# Minibinder variants against bacterial DNA polymerase subunit beta

The target was bacterial DNA polymerase subunit beta, or possibly a single domain of it.

Target sequence: MEQIQEFCQRWQVTEFALFGSVLRDDFRTDSDIDILITFSPTAKRGLTETLQMRDELQAIFNRPVDLIVKAAIERSENWLRRKNILESAQVIYAA

Starting minibinder sequence: MSYNTLWNYFLRRSSRLLKRATGERRQEHHDRLEPVTPRFLALAAFEPAAFAAAEGDGEAEARVQRRVDRLLARLRRIAGRVLAEVEAEVEAEH

Predicted starting complex, target first:
Amino acid sequence: MEQIQEFCQRWQVTEFALFGSVLRDDFRTDSDIDILITFSPTAKRGLTETLQMRDELQAIFNRPVDLIVKAAIERSENWLRRKNILESAQVIYAA
Amino acid sequence: MSYNTLWNYFLRRSSRLLKRATGERRQEHHDRLEPVTPRFLALAAFEPAAFAAAEGDGEAEARVQRRVDRLLARLRRIAGRVLAEVEAEVEAEH
């Protein structure tokens, strides 16, 4: 928990949530962690920064992670998938 | 293929290729991959604003969705081309 708060403050993340199998009984030891993330409008996000964020989160969770930008998913063409993700997500940090 | 699926595919492939690259060539490969990142960020910024402007108008929303789909398809081709080029070079190093 403290590691996620520190991460979000350093990378200018305004909302951090988990979703997918990590919240369910079918979560496996080799499952990826699905992370729904929102950045501050002023956040700088080049390739180097994004890969470092991914590496840091993989170290925190000790598992592969998928970073998903919340703003992009809110208007996906798959309305049902969007609804299921947003309704089931568990917010861990919100600025 | 959704935006987030393509984005994470690009991140995973880039990470693997950069870790496999020889140290002397790694920066060169990074520089080939880096310009793809702002294209993802621009599309992520565009999509919410465009849909907000079309809210409540189903035909306008459909038009925005088609434009987003076309932009995403182009981005998929660009990202795929750059990844394949870097992969071929990294494989040649080994």
């Amino acid at each position: 928990m403290e590691q996620i708060q520190e991460f979000c403050q350093r990378w200018q993340v305004t909302e951090f949530a988990l979703f997918g199998s990590v919240l369910r009984d079918d979560f496996r030891t080799d499952s990826d962690i699905d992370i729904l993330i929102t950045f501050s409008p002023t956040a700088k996000r080049g390739l180097t920064e994004t890969l470092q964020m991914r590496d840091e989160l993989q170290a925190i969770f000790n598992r592969p992670v998928d970073l998903i930008v919340k703003a992009a998913i809110e208007r996906s063409e798959n309305w049902l998938r969007r609804k299921n993700i947003l309704e089931s997500a568990q917010v861990i940090y919100a600025a | 293929m959704s935006y987030n699926t393509l984005w994470n595919y690009f991140l995973r492939r880039s990470s693997r290729l950069l870790k496999r690259a020889t140290g002397e060539r790694r920066q060169e490969h990074h520089d080939r991959l880096e310009p793809v990142t702002p294209r993802f960020l621009a599309l992520a910024a565009f999509e919410p604003a465009a849909f907000a402007a079309a809210e409540g108008d189903g035909e306008a929303e459909a038009r925005v969705q088609r434009r987003v789909d076309r932009l995403l398809a182009r981005l998929r081709r660009i990202a795929g081309r750059v990844l394949a080029e870097v992969e071929a070079e990294v494989e040649a190093e080994h």

All structures and effects on binding were predicted by computer rather than measured.

## 1. p.Pro48Gly

The binder mutation p.Pro48Gly, in helix 2, left predicted binding about the same as for the starting design. Proline had rested against the target's Ala71, whereas glycine, which has no side chain, only grazed it. That small nonpolar contact apparently contributed little. The starting design remained the reference, the best design so far and the parent of the next mutant.

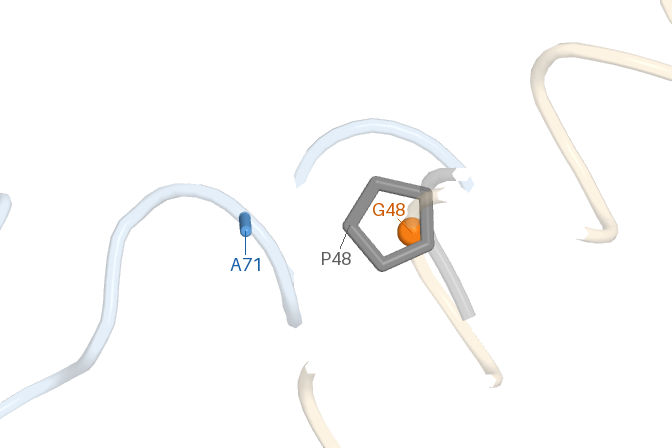
Close-up of p.Pro48Gly beside target Ala71, with the old side chain in gray, the new one in orange and target residues in blue. Each close-up shows one of several predicted models, with close polar atoms joined by dashes; the discussion ignores those that don't recur across predictions.

## 2. p.Glu34Leu

With p.Glu34Leu in helix 2, predicted binding was far weaker. Glutamate had lain against the target's Leu47 and formed a hydrogen bond with its backbone, while the mutant could not be placed reliably on the target. Leucine can offer nonpolar contact but no side-chain hydrogen bond, which suggested that the polar link helped to locate this helix. The mutation was dropped.

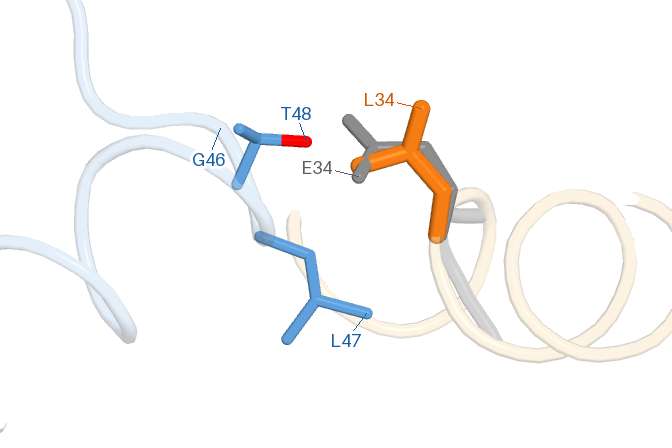
The p.Glu34Leu mutant laid onto the earlier design's pose, with target Gly46, Leu47 and Thr48.

## 3. p.Gln65Asn

The helix 3 mutant p.Gln65Asn scored above the reference. The side chain kept its amide and became one carbon shorter, and both versions only brushed the target's Arg75. Elsewhere, the binder lost the hydrogen bond from Asn4 to the backbone of target Val69, the salt bridge from Arg12 to target Asp66, and the packing of Pro48 against target Ala71. The contacts did not explain the gain. This mutant became the reference.

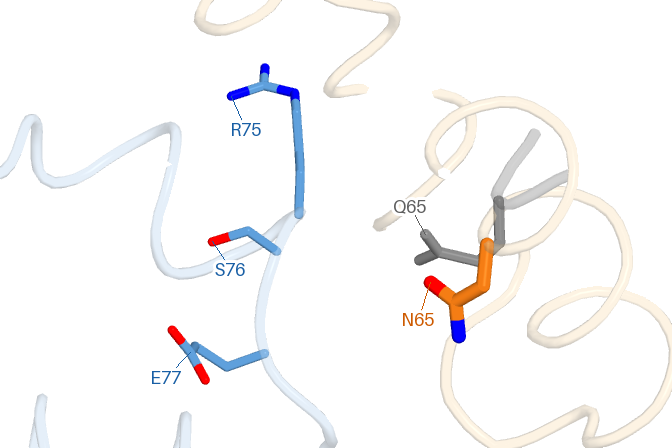
The site of p.Gln65Asn, with target Arg75, Ser76 and Glu77.

## 4. p.Tyr3His and p.Asn4Met

When p.Tyr3His and p.Asn4Met were made together near the start of helix 1, the modelled interaction got much weaker. In the reference, Tyr3 sat against target Ala72 and Asn4 against target Ile68; the mutant had no dependable bound arrangement. A smaller ring at position 3, the loss of the amide at position 4, or both could have been responsible. Neither mutation was kept.

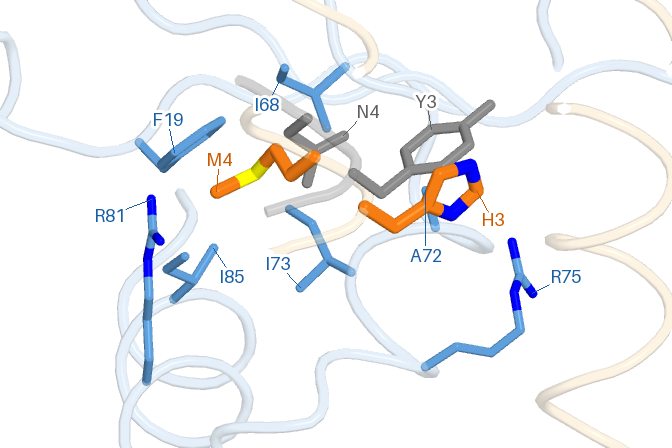
Close-up of p.Tyr3His and p.Asn4Met, with target residues including Ile68, Ala72, Ile73 and Arg75.

## 5. p.Leu33Val

Carrying p.Leu33Val in helix 2, the design was expected to be a much weaker binder. The contacts gave no clear reason. Valine packed against target Leu47, which leucine had hardly reached, while binder Phe10 also met that residue and binder Arg12 regained its salt bridge to target Asp66. Valine branches close to the backbone and suits helices less well than leucine, so the cost may have arisen within the binder. Leu33 was retained.

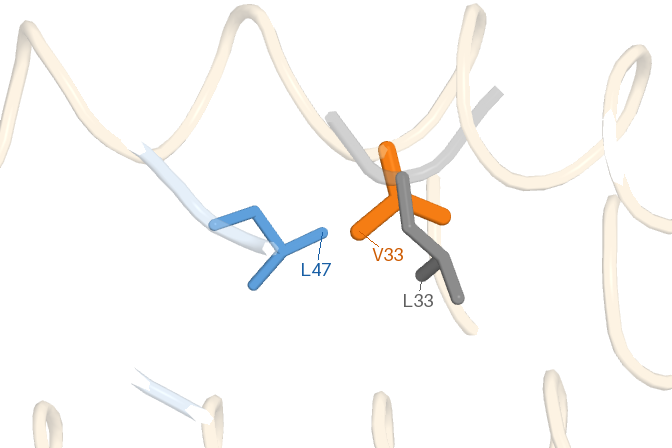
The mutation p.Leu33Val next to target Leu47.

## 6. p.Arg12Asp and p.Phe46Glu

Pairing p.Arg12Asp in helix 1 with p.Phe46Glu in helix 2 gave a mutant that scored far below the reference. Binder Arg12 had been in marginal contact with target Arg54, and the backbone of binder Phe46 had hydrogen-bonded to target Arg75. No trustworthy pose emerged for the mutant. Both mutations made the binder more negative, and one removed an aromatic ring, but their effects could not be separated. The reference stood.

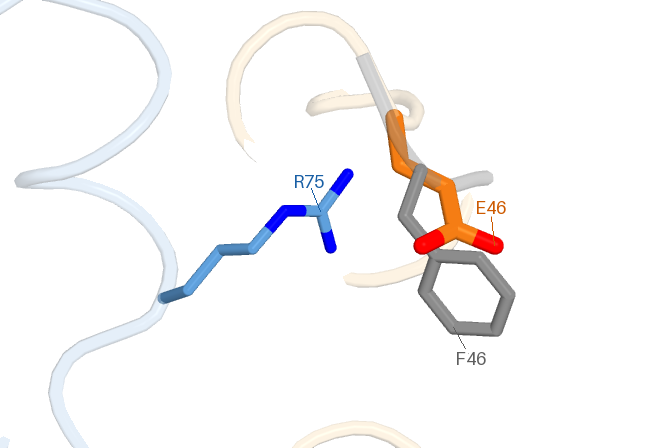
Close-up of p.Phe46Glu with target Arg75.

## 7. p.Pro48Glu

Predicted binding was far stronger with p.Pro48Glu in helix 2. Proline had only skimmed target Arg75 in the reference, whereas glutamate settled against target Ala71. Binder Tyr3 gained contact with target Val69, binder Asn4 recovered its hydrogen bond to that residue's backbone, and binder Glu47 met target Ala72.

Removing proline was probably not the whole explanation, since glycine had made no difference in the starting design. A longer, helix-friendly residue may have seated the binder better, and no salt bridge from Glu48 was seen. The new reference carried Glu48 and Asn65.

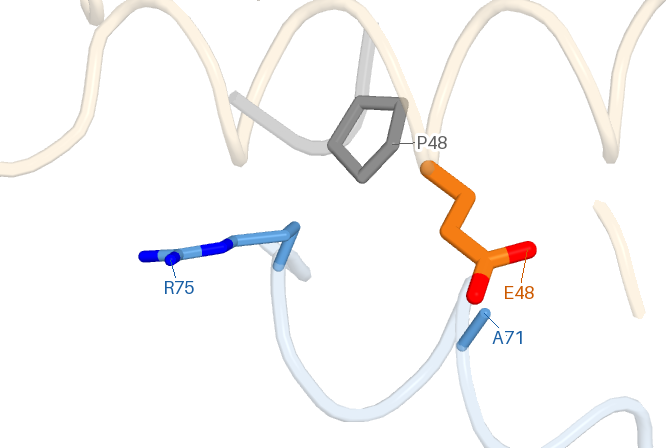
The site of p.Pro48Glu, with target Ala71 and Arg75.

## 8. p.Glu48Tyr and p.Phe51Tyr

The helix 2 double mutant with p.Glu48Tyr and p.Phe51Tyr was expected to be a far weaker binder. Glu48 had leaned on target Ala71 and Phe51 on target Arg75, but with both tyrosines present the binder's position was uncertain. A bulky ring at 48 or an added hydroxyl at 51 might have crowded this target loop, although neither could be blamed individually. Both were discarded.

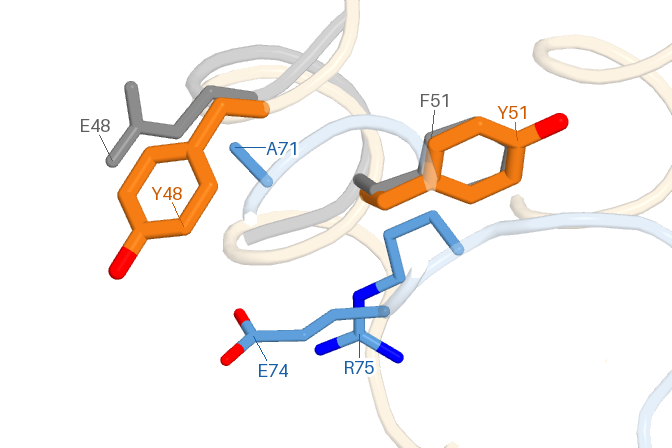
The mutant with p.Glu48Tyr and p.Phe51Tyr laid onto the earlier design's pose, beside target Ala71, Glu74 and Arg75.

## 9. p.Phe51Glu

After p.Phe51Glu in helix 2, the modelled interaction became much weaker. The phenyl ring had lain against target Arg75, which glutamate scarcely contacted despite its opposite charge. The binder also lost the links from Tyr3 and Asn4 to target Val69 and from Glu47 to target Ala72. At this position, a broad aromatic face seemed to suit the arginine better than a carboxylate. Phe51 stayed.

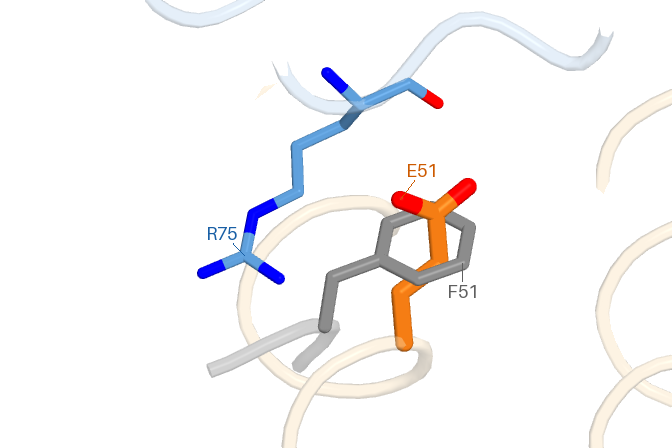
The mutation p.Phe51Glu beside target Arg75.

## 10. p.Thr37Val

The mutant p.Thr37Val, in helix 2, scored about level with the reference. Valine resembles threonine in shape, with a methyl replacing the hydroxyl, and both covered target Gly46 and Leu47. Binder His30 picked up a contact with target Leu47 without evident benefit. Shape therefore appeared to matter more than polarity at position 37. The reference kept threonine.

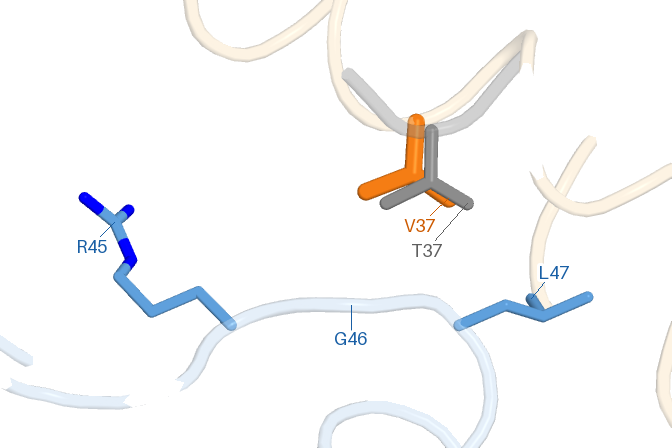
Close-up of p.Thr37Val with target Arg45, Gly46 and Leu47.

## 11. p.Asn8His

Introducing p.Asn8His into helix 1 made predicted binding far weaker. Asparagine had fitted against target Asp66 and hydrogen-bonded to the backbone of target Leu67, both in a strand. The mutant could not be positioned with confidence. Histidine can also form hydrogen bonds, but its larger ring may not have matched the geometry of the compact amide. The mutation was not carried forward.

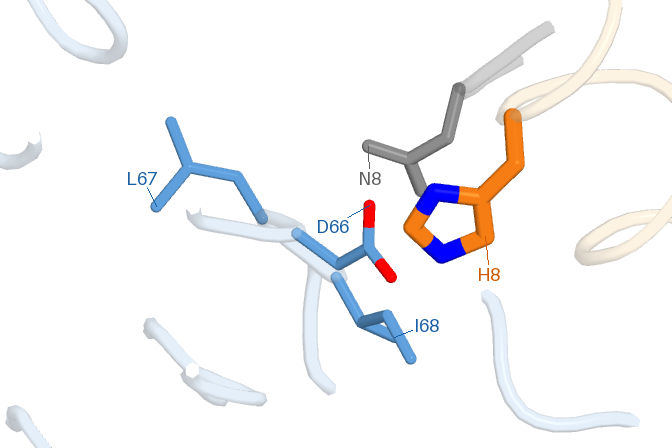
The site of p.Asn8His, with target Asp66, Leu67 and Ile68.

## 12. p.His30Phe

With p.His30Phe in helix 2, the design scored far below the reference. Histidine had made a hydrogen bond to target Thr48; phenylalanine pressed against target Leu47 and Thr48 but lacked the ring nitrogens for that bond. Binder Tyr3 also lost contact with target Val69, as did binder Leu11 with target Leu51. Nonpolar packing was apparently a poor substitute for the polar link, and His30 was kept.

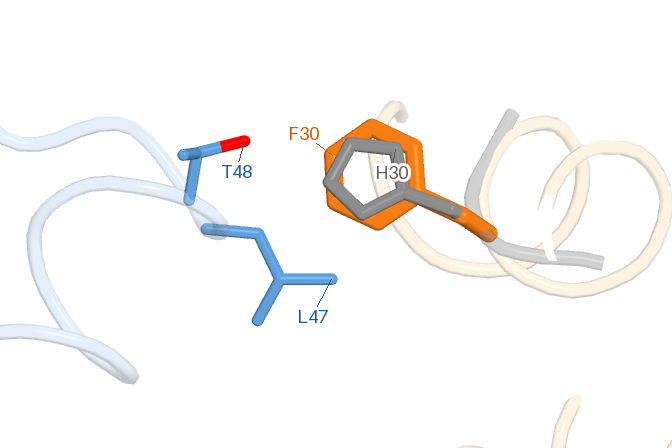
The mutation p.His30Phe alongside target Leu47 and Thr48.

## 13. p.Asn4Ile

The modelled interaction got far weaker with p.Asn4Ile in helix 1. Asparagine had nestled against target Ile68 and Val69 and hydrogen-bonded to the latter's backbone, whereas the mutant had no reliable placement. Like methionine in mutant 4, isoleucine put a nonpolar side chain near polar backbone groups. Fit may have mattered as well as bonding, since mutant 3 had lost the bond without a net penalty. The reference was unchanged.

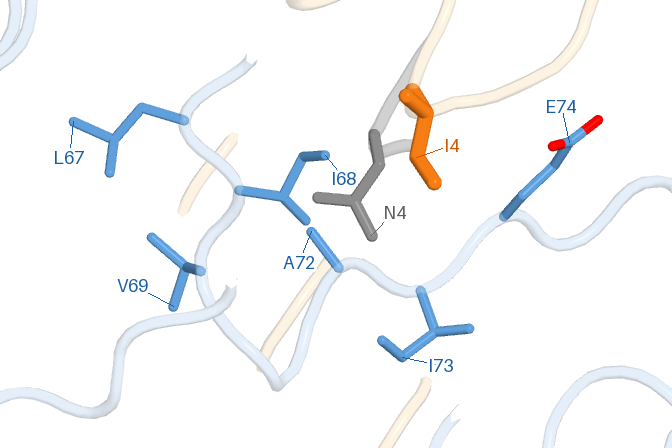
Close-up of p.Asn4Ile, with target residues including Leu67, Ile68, Val69 and Ala72.

## 14. p.Arg12Asp

Made alone, p.Arg12Asp in helix 1 yielded what was expected to be a much weaker binder. In the current reference, arginine formed a salt bridge with target Asp66; aspartate paired with target Arg54 instead. The bridges were apparently not interchangeable, perhaps because the short acidic side chain also brought negative charge near target Asp66. Charge reversal could thus have contributed to the result for mutant 6. Arg12 remained.

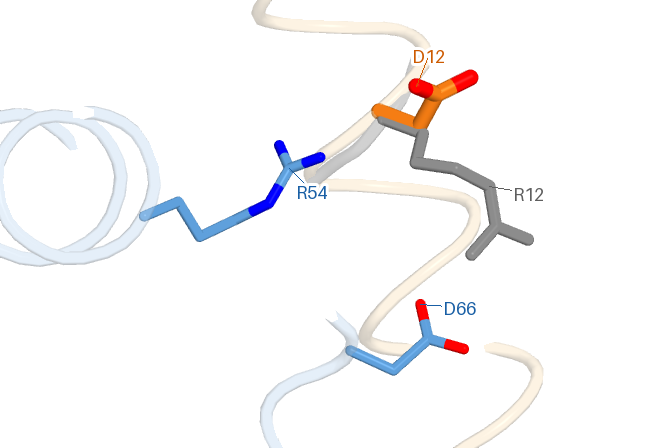
The site of p.Arg12Asp, with target Arg54 and Asp66.

## 15. p.Asn8Leu

The helix 1 mutant p.Asn8Leu scored far below the reference. Asparagine had contacted target Asp66 and bonded to the backbone of target Leu67, but leucine gave no credible bound model. Leucine is close to asparagine in size and lacks its polar atoms. Taken with the histidine result, this suggested that the site favored a side chain both compact and able to hydrogen-bond. Asn8 was retained.

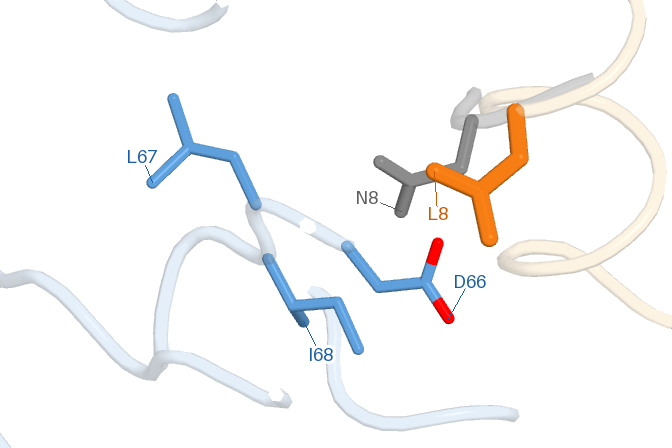
The mutation p.Asn8Leu beside target Asp66, Leu67 and Ile68.

## 16. p.Pro38Gln and p.Asn65Gln

Combining p.Pro38Gln in helix 2 with p.Asn65Gln in helix 3 made predicted binding stronger. Pro38 had made no consistent contact, whereas Gln38 hydrogen-bonded to the backbone of target Arg45. Position 65, restored to its starting residue, still only grazed target Arg75. Binder Ser14 and His30 gained contact with target Leu47, and binder Ser15 with target Leu51.

The new bond and the removal of a proline from a helix offered a plausible explanation, but p.Pro38Gln was never tested alone. Both mutations passed into the reference.

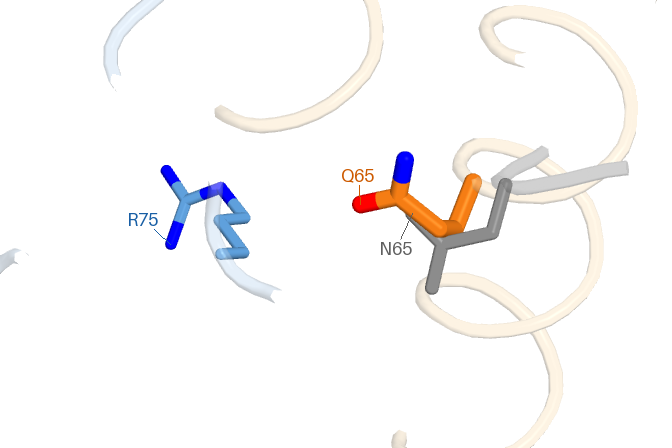
Close-up of p.Asn65Gln with target Arg75.

## 17. p.Leu33Trp

A far weaker modelled interaction followed p.Leu33Trp in helix 2. Leucine lay against target Leu47 in this reference, and so did tryptophan, but binder Ser14 and Ser15 lost their contacts with target Leu47 and Leu51, respectively. The large ring may have held helix 1 away. Since the smaller valine had also fared poorly, the position seemed to favor leucine's particular size and shape. The mutation was dropped.

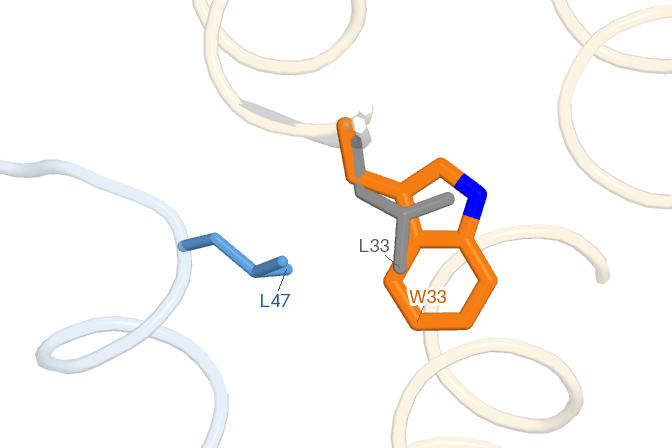
The site of p.Leu33Trp, with target Leu47.

## 18. p.Arg67Glu

Predicted binding was essentially unchanged by p.Arg67Glu in helix 3. Neither arginine nor glutamate made lasting contact with the target. Unlike the charge reversal at binder position 12, this one broke no salt bridge across the interface, which was probably why it was tolerated. The reference kept Arg67.

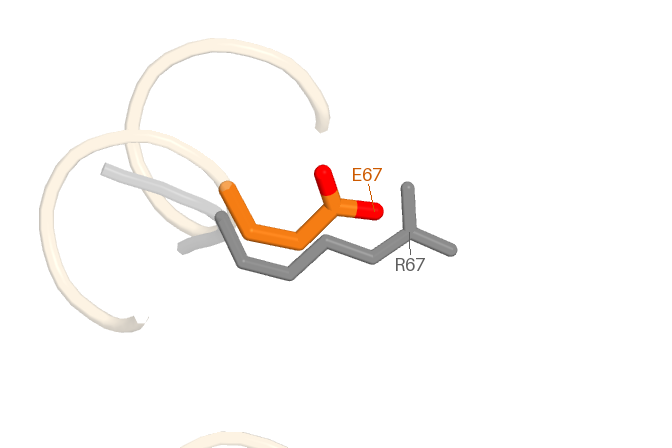
Close-up of p.Arg67Glu, with no target residue near enough to be drawn.

## The final design and what the predictions favored

The best design overall was mutant 16: MSYNTLWNYFLRRSSRLLKRATGERRQEHHDRLEPVTQRFLALAAFEEAAFAAAEGDGEAEARVQRRVDRLLARLRRIAGRVLAEVEAEVEAEH

It differed from the start by p.Pro38Gln and p.Pro48Glu, had a confidently modelled interface, and was expected to be a far stronger binder.

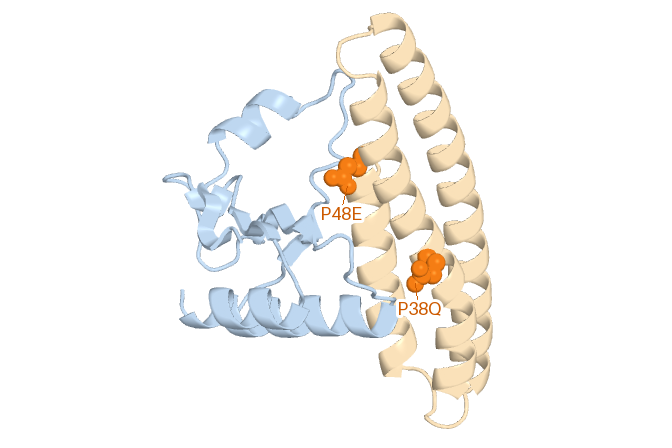
The whole final complex, with the target in pale blue, the binder in pale orange and side chains that differ from the start as orange spheres.

Along the target's stretch from Asp66 to Val69, the predictions favored compact amides at binder positions 4 and 8, which bonded to the target backbone, and arginine at 12, opposite target Asp66. Binder Tyr3, Trp7 and Leu11 supplied the surrounding packing, although none was varied alone.

Around target Arg45 to Thr48, they favored hydrogen-bonding side chains at binder His30 and Glu34, leucine at 33, and a small branched residue, threonine or valine, at 37. Binder Gln38 added a bond to the target backbone, with its individual benefit unresolved. At the target loop from Ala71 to Arg75, the preferred binder residues were glutamate at 48 and an aromatic phenylalanine at 51.

The changes to avoid, according to the predictions, were nonpolar replacements at binder positions 4, 8, 30 and 34, histidine at 8, acidic residues at 12 or 51, and a smaller or much bulkier side chain at 33.